Client: The target, a bacterial HNH nuclease domain-containing protein, is: MSNDRVTAEQRRLVIERAKGCCEYCVSQMDFATQSFSVEHILPRAKGGSSDLENLALACQGCNNHKFIKMEGLDPLTEQTVSLFHPRTQRWRNHFAWNDDYTIVIGTTPTGRATVNELYLNRAGVINLRRVLFASGEHPPSETLPKRDE

My starting minibinder, with 75 residues, is: NEEEEEDGFVDRAIQKALESGDPADIAKLKRILKGLKQALEYYKNNPDADTPEEIAVLERKIARIEKFLAEVEAQ

Modelled complex:
């Protein structure tokens, strides 16, 4: 059974694994003005471990909105569903970008609920996406559709 | 604390460039610097987009990277 505290080495590995991006809104920590933290996907209060499989890099905005939640309302179907899980799901399977890459679109019930519950299109993140797209730093290739190989 | 904030944000990219000695890591820092300057310009022209404290974070990141690059070039 793992130690409940996230170690400095684990934090380093989580940041490297995420390539410095929030694993929900895709904000890049090198350019962001908000803090980033390693969050427990299943909160410790609900029995979540500090194993790497339960850790994600999250910006302050996404962490604050998610808090201890594991579910949210899908506004299209009006059903409560599980939020996106960065360790067991792939971002591109639940989200897409709009035409100018400033808006995250949920493409599944989980994707839509996550956009809604975590406010993935807050003005601050939209503004950063716009600037970084113009500079060639956004979006990360992992968030784009992939040709099957 | 300001000093803690600056160390936490810039430390990783600068540390990698120091450890590797690789010109590619210096080039990456220059790309980050360019992106930070573009973001700073956008936020200064759109004051509702970010707070003065958050703008100060960008300014500190820029200053830290510029100081490092100047030191590398001086050697």
């Amino acid at each position: 059974m793992s130690n409940d505290r996230v170690t400095a080495e684990q934090r380093r590995l989580v940041i490297e694994r995420a390539k410095g991006c929030c694993e929900y809104c895709v904000s890049q920590m090198d350019f962001a003005t908000q803090s980033f933290s390693v969050e427990h996907i299943l909160p410790r209060a609900k029995g979540g471990s500090s194993d790497l499989e339960n850790l994600a890099l999250a910006c302050q905005g996404c962490n604050n909105h998610k808090f201890i939640k594991m579910e949210g309302l899908d506004p299209l179907t009006e059903q409560t569903v599980s939020l996106f899980h960065p360790r067991t799901q792939r971002w591109r399977n639940h989200f897409a970008w709009n035409d100018d890459y400033t808006i995250v679109i949920g493409t599944t019930p989980t994707g839509r609920a996550t956009v809604n519950e975590l406010y993935l299109n807050r003005a601050g993140v939209i503004n950063l996406r716009r600037v970084l797209f113009a500079s060639g730093e956004h979006p990360p290739s992992e968030t784009l559709p992939k040709r099957d190989e | 604390n300001e000093e803690e904030e600056e160390d936490g944000f810039v430390d990783r990219a600068i540390q990698k460039a120091l450890e590797s000695g690789d010109p590619a890591d210096i080039a990456k820092l220059k790309r980050i610097l360019k992106g930070l300057k573009q973001a700073l310009e956008y936020y200064k022209n759109n004051p509702d987009a970010d707070t003065p404290e958050e703008i100060a974070v960008l300014e500190r990141k820029i200053a830290r990277i510029e100081k490092f690059l100047a030191e590398v070039e001086a050697q």

Where do they meet?

Consultant: Binder helices 2 and 3 cover two target stretches, M29 to T33 and N127 to E137. Binder I32 and L36 rest on target F31, Y42 hydrogen-bonds to N127, and R31 pairs with E137. Binder E54 and L58 lie against target T33, while K61 hydrogen-bonds to the nearby backbone. All structures and binding effects here come from computation, not measurement.

Client: That design is our first reference. Does binding improve with F to L at position 9, I to Y at 32 and E to N at 54?

Consultant: No, predicted binding declines sharply, and no reliable pose emerges. Binder F9 only grazes target M29, but I32 and E54 rest on F31 and T33. The blame can't be assigned to one swap.

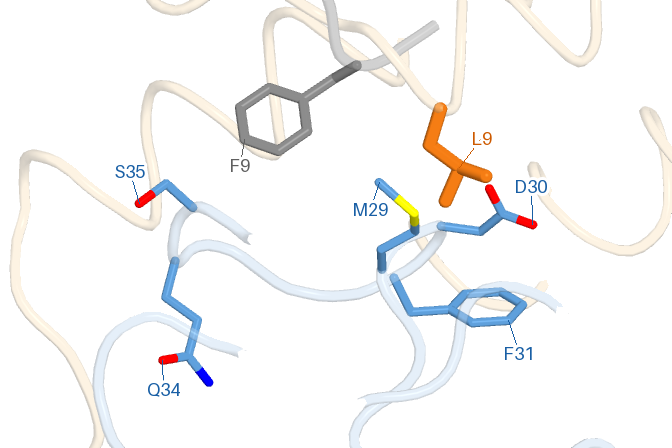
F to L at position 9, overlaid on the earlier pose near target M29, D30 and F31, with the old side chain gray, the new orange and the target blue. Only one of the repeated predictions is pictured each time, with dashes for its possible hydrogen bonds; the text follows the consensus of the predictions, so the two can differ.

Client: Do F to Y at position 9 and R to G at 31 make a better binder?

Consultant: No, a far poorer one is predicted, again without a dependable pose. Glycine removes the salt bridge to target E137 and may loosen helix 2, though the tyrosine could also be responsible.

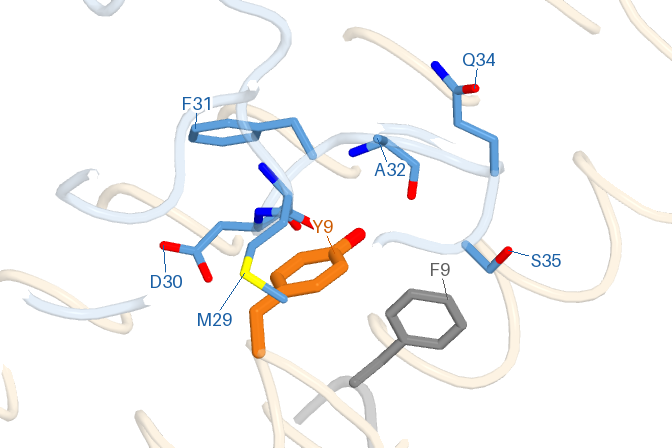
F to Y at position 9, overlaid on the earlier pose near target M29, D30 and F31.

Client: Could A to L at position 39 boost binding?

Consultant: Yes, a boost is predicted. On helix 2, alanine scarcely reaches target V131, whereas leucine nestles against L128 and V131, probably burying more hydrophobic surface. The pose shifts, and this becomes the reference.

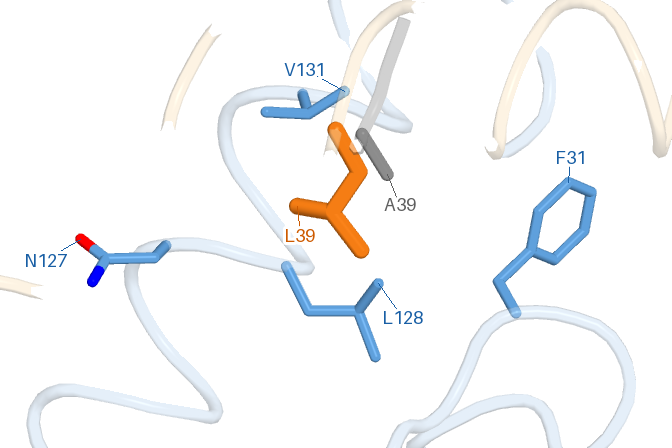
A to L at position 39, beside target L128 and V131.

Client: How does V to Y at position 57 affect complex formation?

Consultant: It is predicted to be disfavoured. Valine on helix 3 touches target T33, and tyrosine adds Q34 and S35, so the extra contacts don't explain the decline.

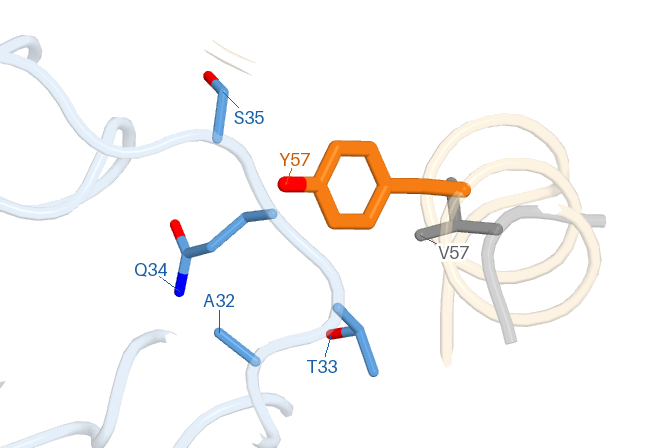
V to Y at position 57, beside target T33, Q34 and S35.

Client: Does K to A at position 61 bind more strongly?

Consultant: No, far more weakly in the prediction, with no trustworthy pose. Alanine can't replace lysine's hydrogen bond to the backbone of target M29, which suggests that K61 anchors helix 3.

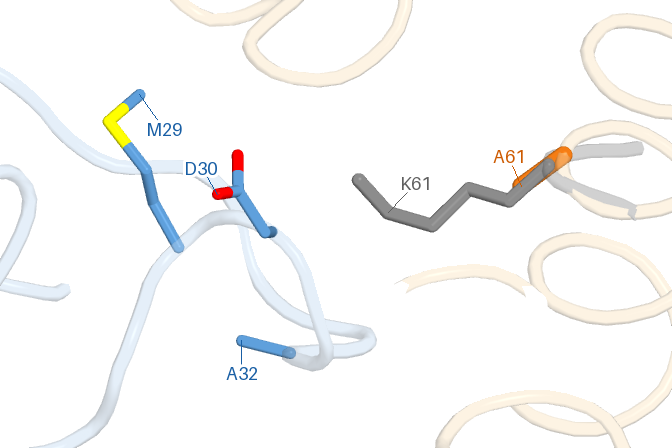
K to A at position 61, overlaid on the earlier pose near target M29, D30 and A32.

Client: Does binding improve with N to K at position 1, D to W at 7 and Y to D at 42?

Consultant: No, predicted binding declines. Binder Y42 hydrogen-bonds to target N127 and R130, while aspartate holds no lasting contact. The binder adopts a different pose, with W7 against N127 and V131 and position 1 still free. Losing the tyrosine is a plausible cause, but it isn't isolated.

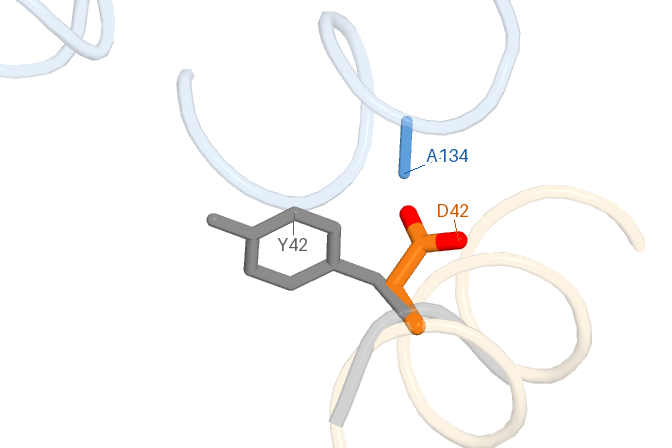
Y to D at position 42 near target A134, with the old binder overlaid on the new pose.

Client: Do F to R at position 9 and G to V at 35 make a better binder?

Consultant: Yes, it is predicted to be better, and becomes the reference. The pose shifts, and valine sits against target F31 and S135, where glycine only skims F31 and V131. Neither residue at 9 holds a steady contact here, but the pair shares the credit.

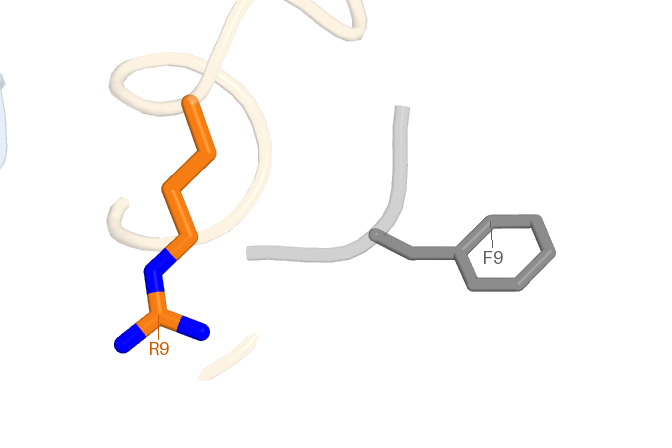
F to R at position 9, with the old binder overlaid on the new pose and no target residue close enough to draw.

Client: Could V to L at position 35 boost binding?

Consultant: No, a steep drop is predicted, with no reliable pose. The space valine occupies by target F31 and S135 may be too tight for leucine.

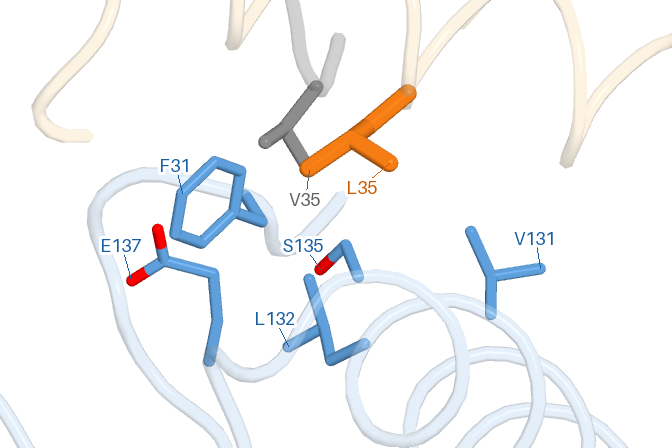
V to L at position 35, near target F31, L132 and S135.

Client: What does A to L at position 13 do to complex formation?

Consultant: It is predicted to be favoured, so we keep it. Both residues only brush target D30, but the pose shifts: binder R9 and K28 gain salt bridges to D30, R9 meets M29, and V35 leaves S135. The benefit seems indirect, perhaps through repositioning helix 1.

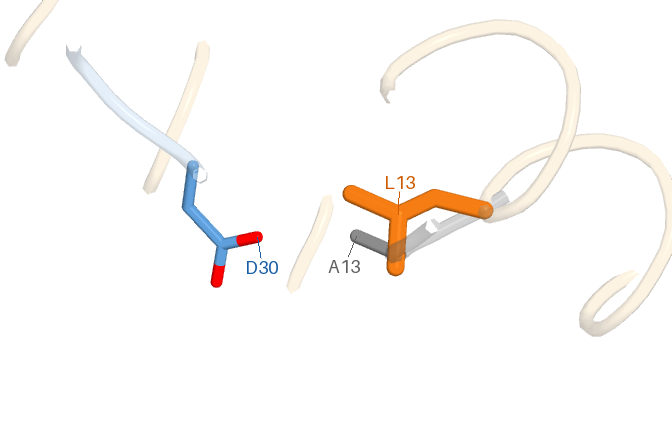
A to L at position 13, beside target D30.

Client: Does R to E at position 12 bind more strongly?

Consultant: Yes, in the prediction, and it joins the reference. Arginine has no stable partner, while glutamate forms a salt bridge with target R11, so the opposite charge probably helps. Binder E54 also gains a hydrogen bond to T33.

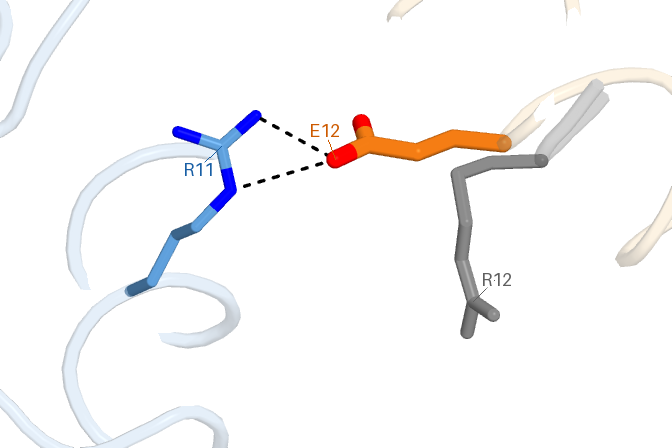
R to E at position 12, beside target R11.

Client: Does binding improve with D to N at position 7?

Consultant: No, predicted binding is on a par, and the reference stands. This loop residue loses its contact with target S35, which apparently matters little.

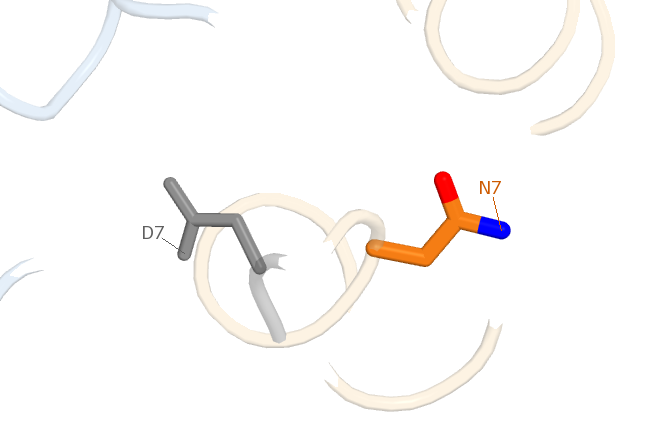
D to N at position 7, with the old binder overlaid on the new pose and no target residue close enough to draw.

Client: Does L to Y at position 13 make a better binder?

Consultant: No, a poorer one is predicted. Leucine now rests on target D30, and tyrosine adds a hydrogen bond there, but binder E54 loses its bond to T33. The larger ring may disturb the fit.

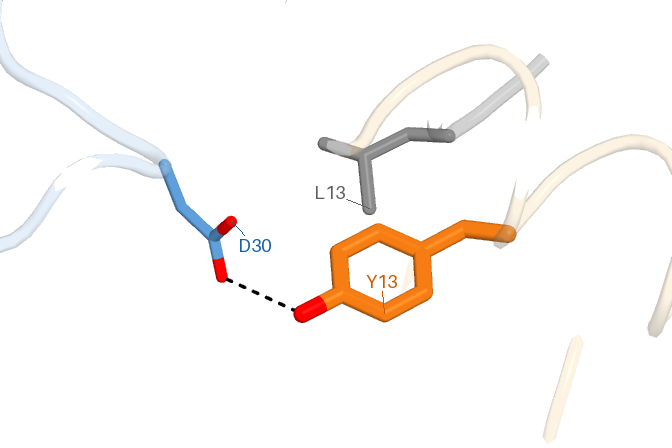
L to Y at position 13, beside target D30.

Client: Could V to G at position 35 boost binding?

Consultant: No, it is expected to stay level, so valine remains. Contact with target F31 fades and the E54 bond to T33 goes, at no evident cost. That hints that R9 contributes more to their joint gain, although the design has changed since.

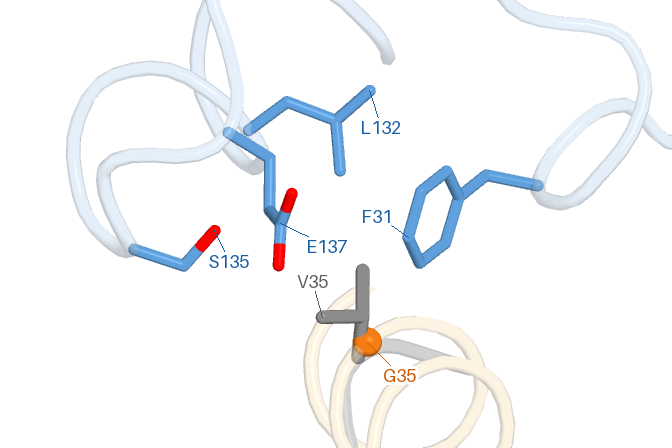
V to G at position 35, near target F31, L132 and S135.

Client: How does R to K at position 9 affect complex formation?

Consultant: It is predicted to be strongly disfavoured. Lysine keeps the M29 contact and the D30 salt bridge, but no longer lies against D30, and binder E54 loses its bond to T33. Arginine's broad, flat tip may fit better, though these small changes hardly explain so large a drop.

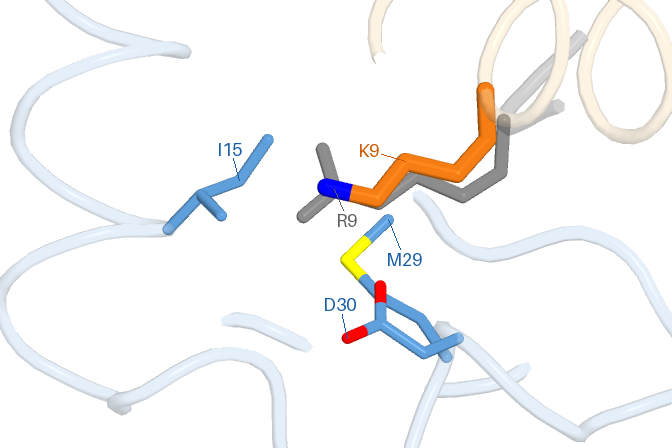
R to K at position 9, near target I15, M29 and D30.

Client: With D to N at position 7, Q to D at 38 and A to K at 49, is binding stronger?

Consultant: Yes, it is predicted to be stronger, and all three enter the reference. Position 7 lets go of target S35, position 38 grazes only V131 instead of V131 and S135, and K49 just reaches N127. As the pose shifts, binder L39 trades L128 for N127 and L36 eases off F31. Since N7 alone is neutral, the other two may matter more, but the contacts give no clear reason.

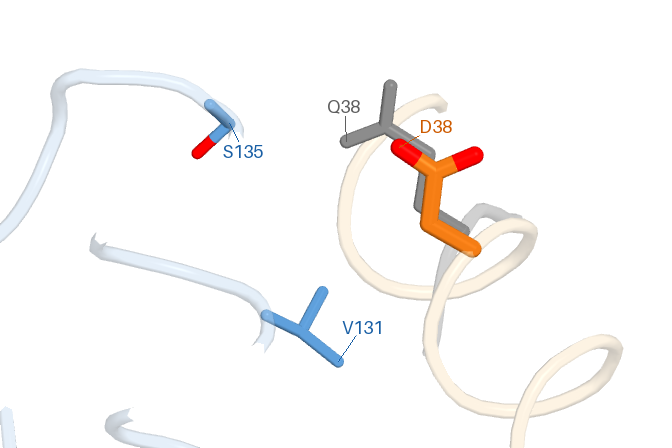
Q to D at position 38, near target V131 and S135.

Client: Does binding improve with L to K at position 36, Y to M at 43 and V to A at 57?

Consultant: No, predicted binding declines. Like leucine, K36 hardly touches the target, while M43 loses tyrosine's hydrogen bond to N127 and A57 leaves T33. Binder Y42 and E54 lose their bonds to those same residues. New contacts from Y42 to R130 and K61 to T33 apparently don't compensate, and no swap can be singled out.

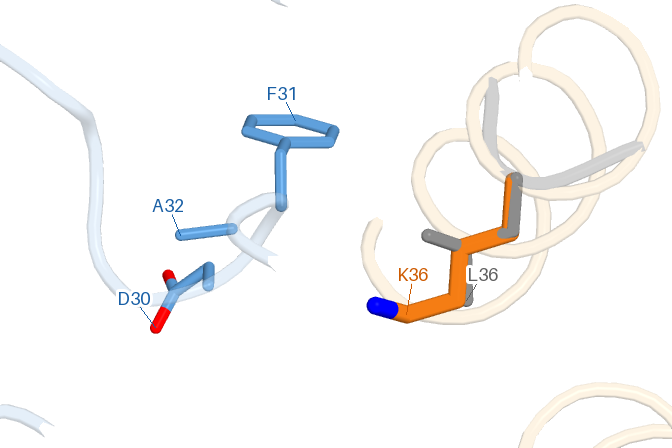
L to K at position 36, near target D30, F31 and A32.

Client: Do L to R at position 18, E to A at 41 and D to E at 48 make a better binder?

Consultant: No, they're predicted to be on a par, so the reference stays. None of these positions engages the target steadily, before or after.

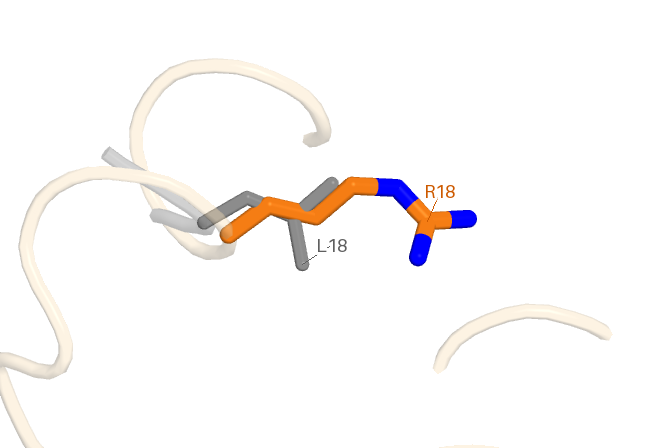
L to R at position 18, with no target residue close enough to draw.

Client: Which design comes out on top, and what does this target want?

Consultant: The best comes from the round that adds N7, D38 and K49. It has a confidently modelled interface and far better predicted binding than the start: NEEEEENGRVDELIQKALESGDPADIAKLKRILKVLKDLLEYYKNNPDKDTPEEIAVLERKIARIEKFLAEVEAQ

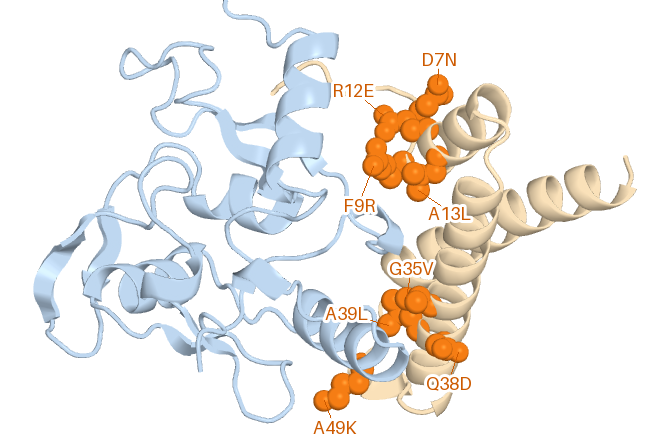
The whole final complex, with the target pale blue, the binder pale orange and side chains that differ from the start as orange spheres.

The predictions favour matching charges: binder R9 and K28 at target D30, E12 at R11, and R31 at E137. They favour hydrophobic I32 against F31, L39 against V131, and leucine at 13. The binder's tyrosines at 42 and 43 hydrogen-bond to N127, while E54, V57 and L58 surround T33 and K61 holds the neighbouring backbone. Several of these roles rest on contacts or combined swaps alone.

Keep position 35 small, with valine or glycine. The predictions argue against leucine there, tyrosine at 13 or 57, alanine at 61, and lysine at 9, even though it preserves the charge.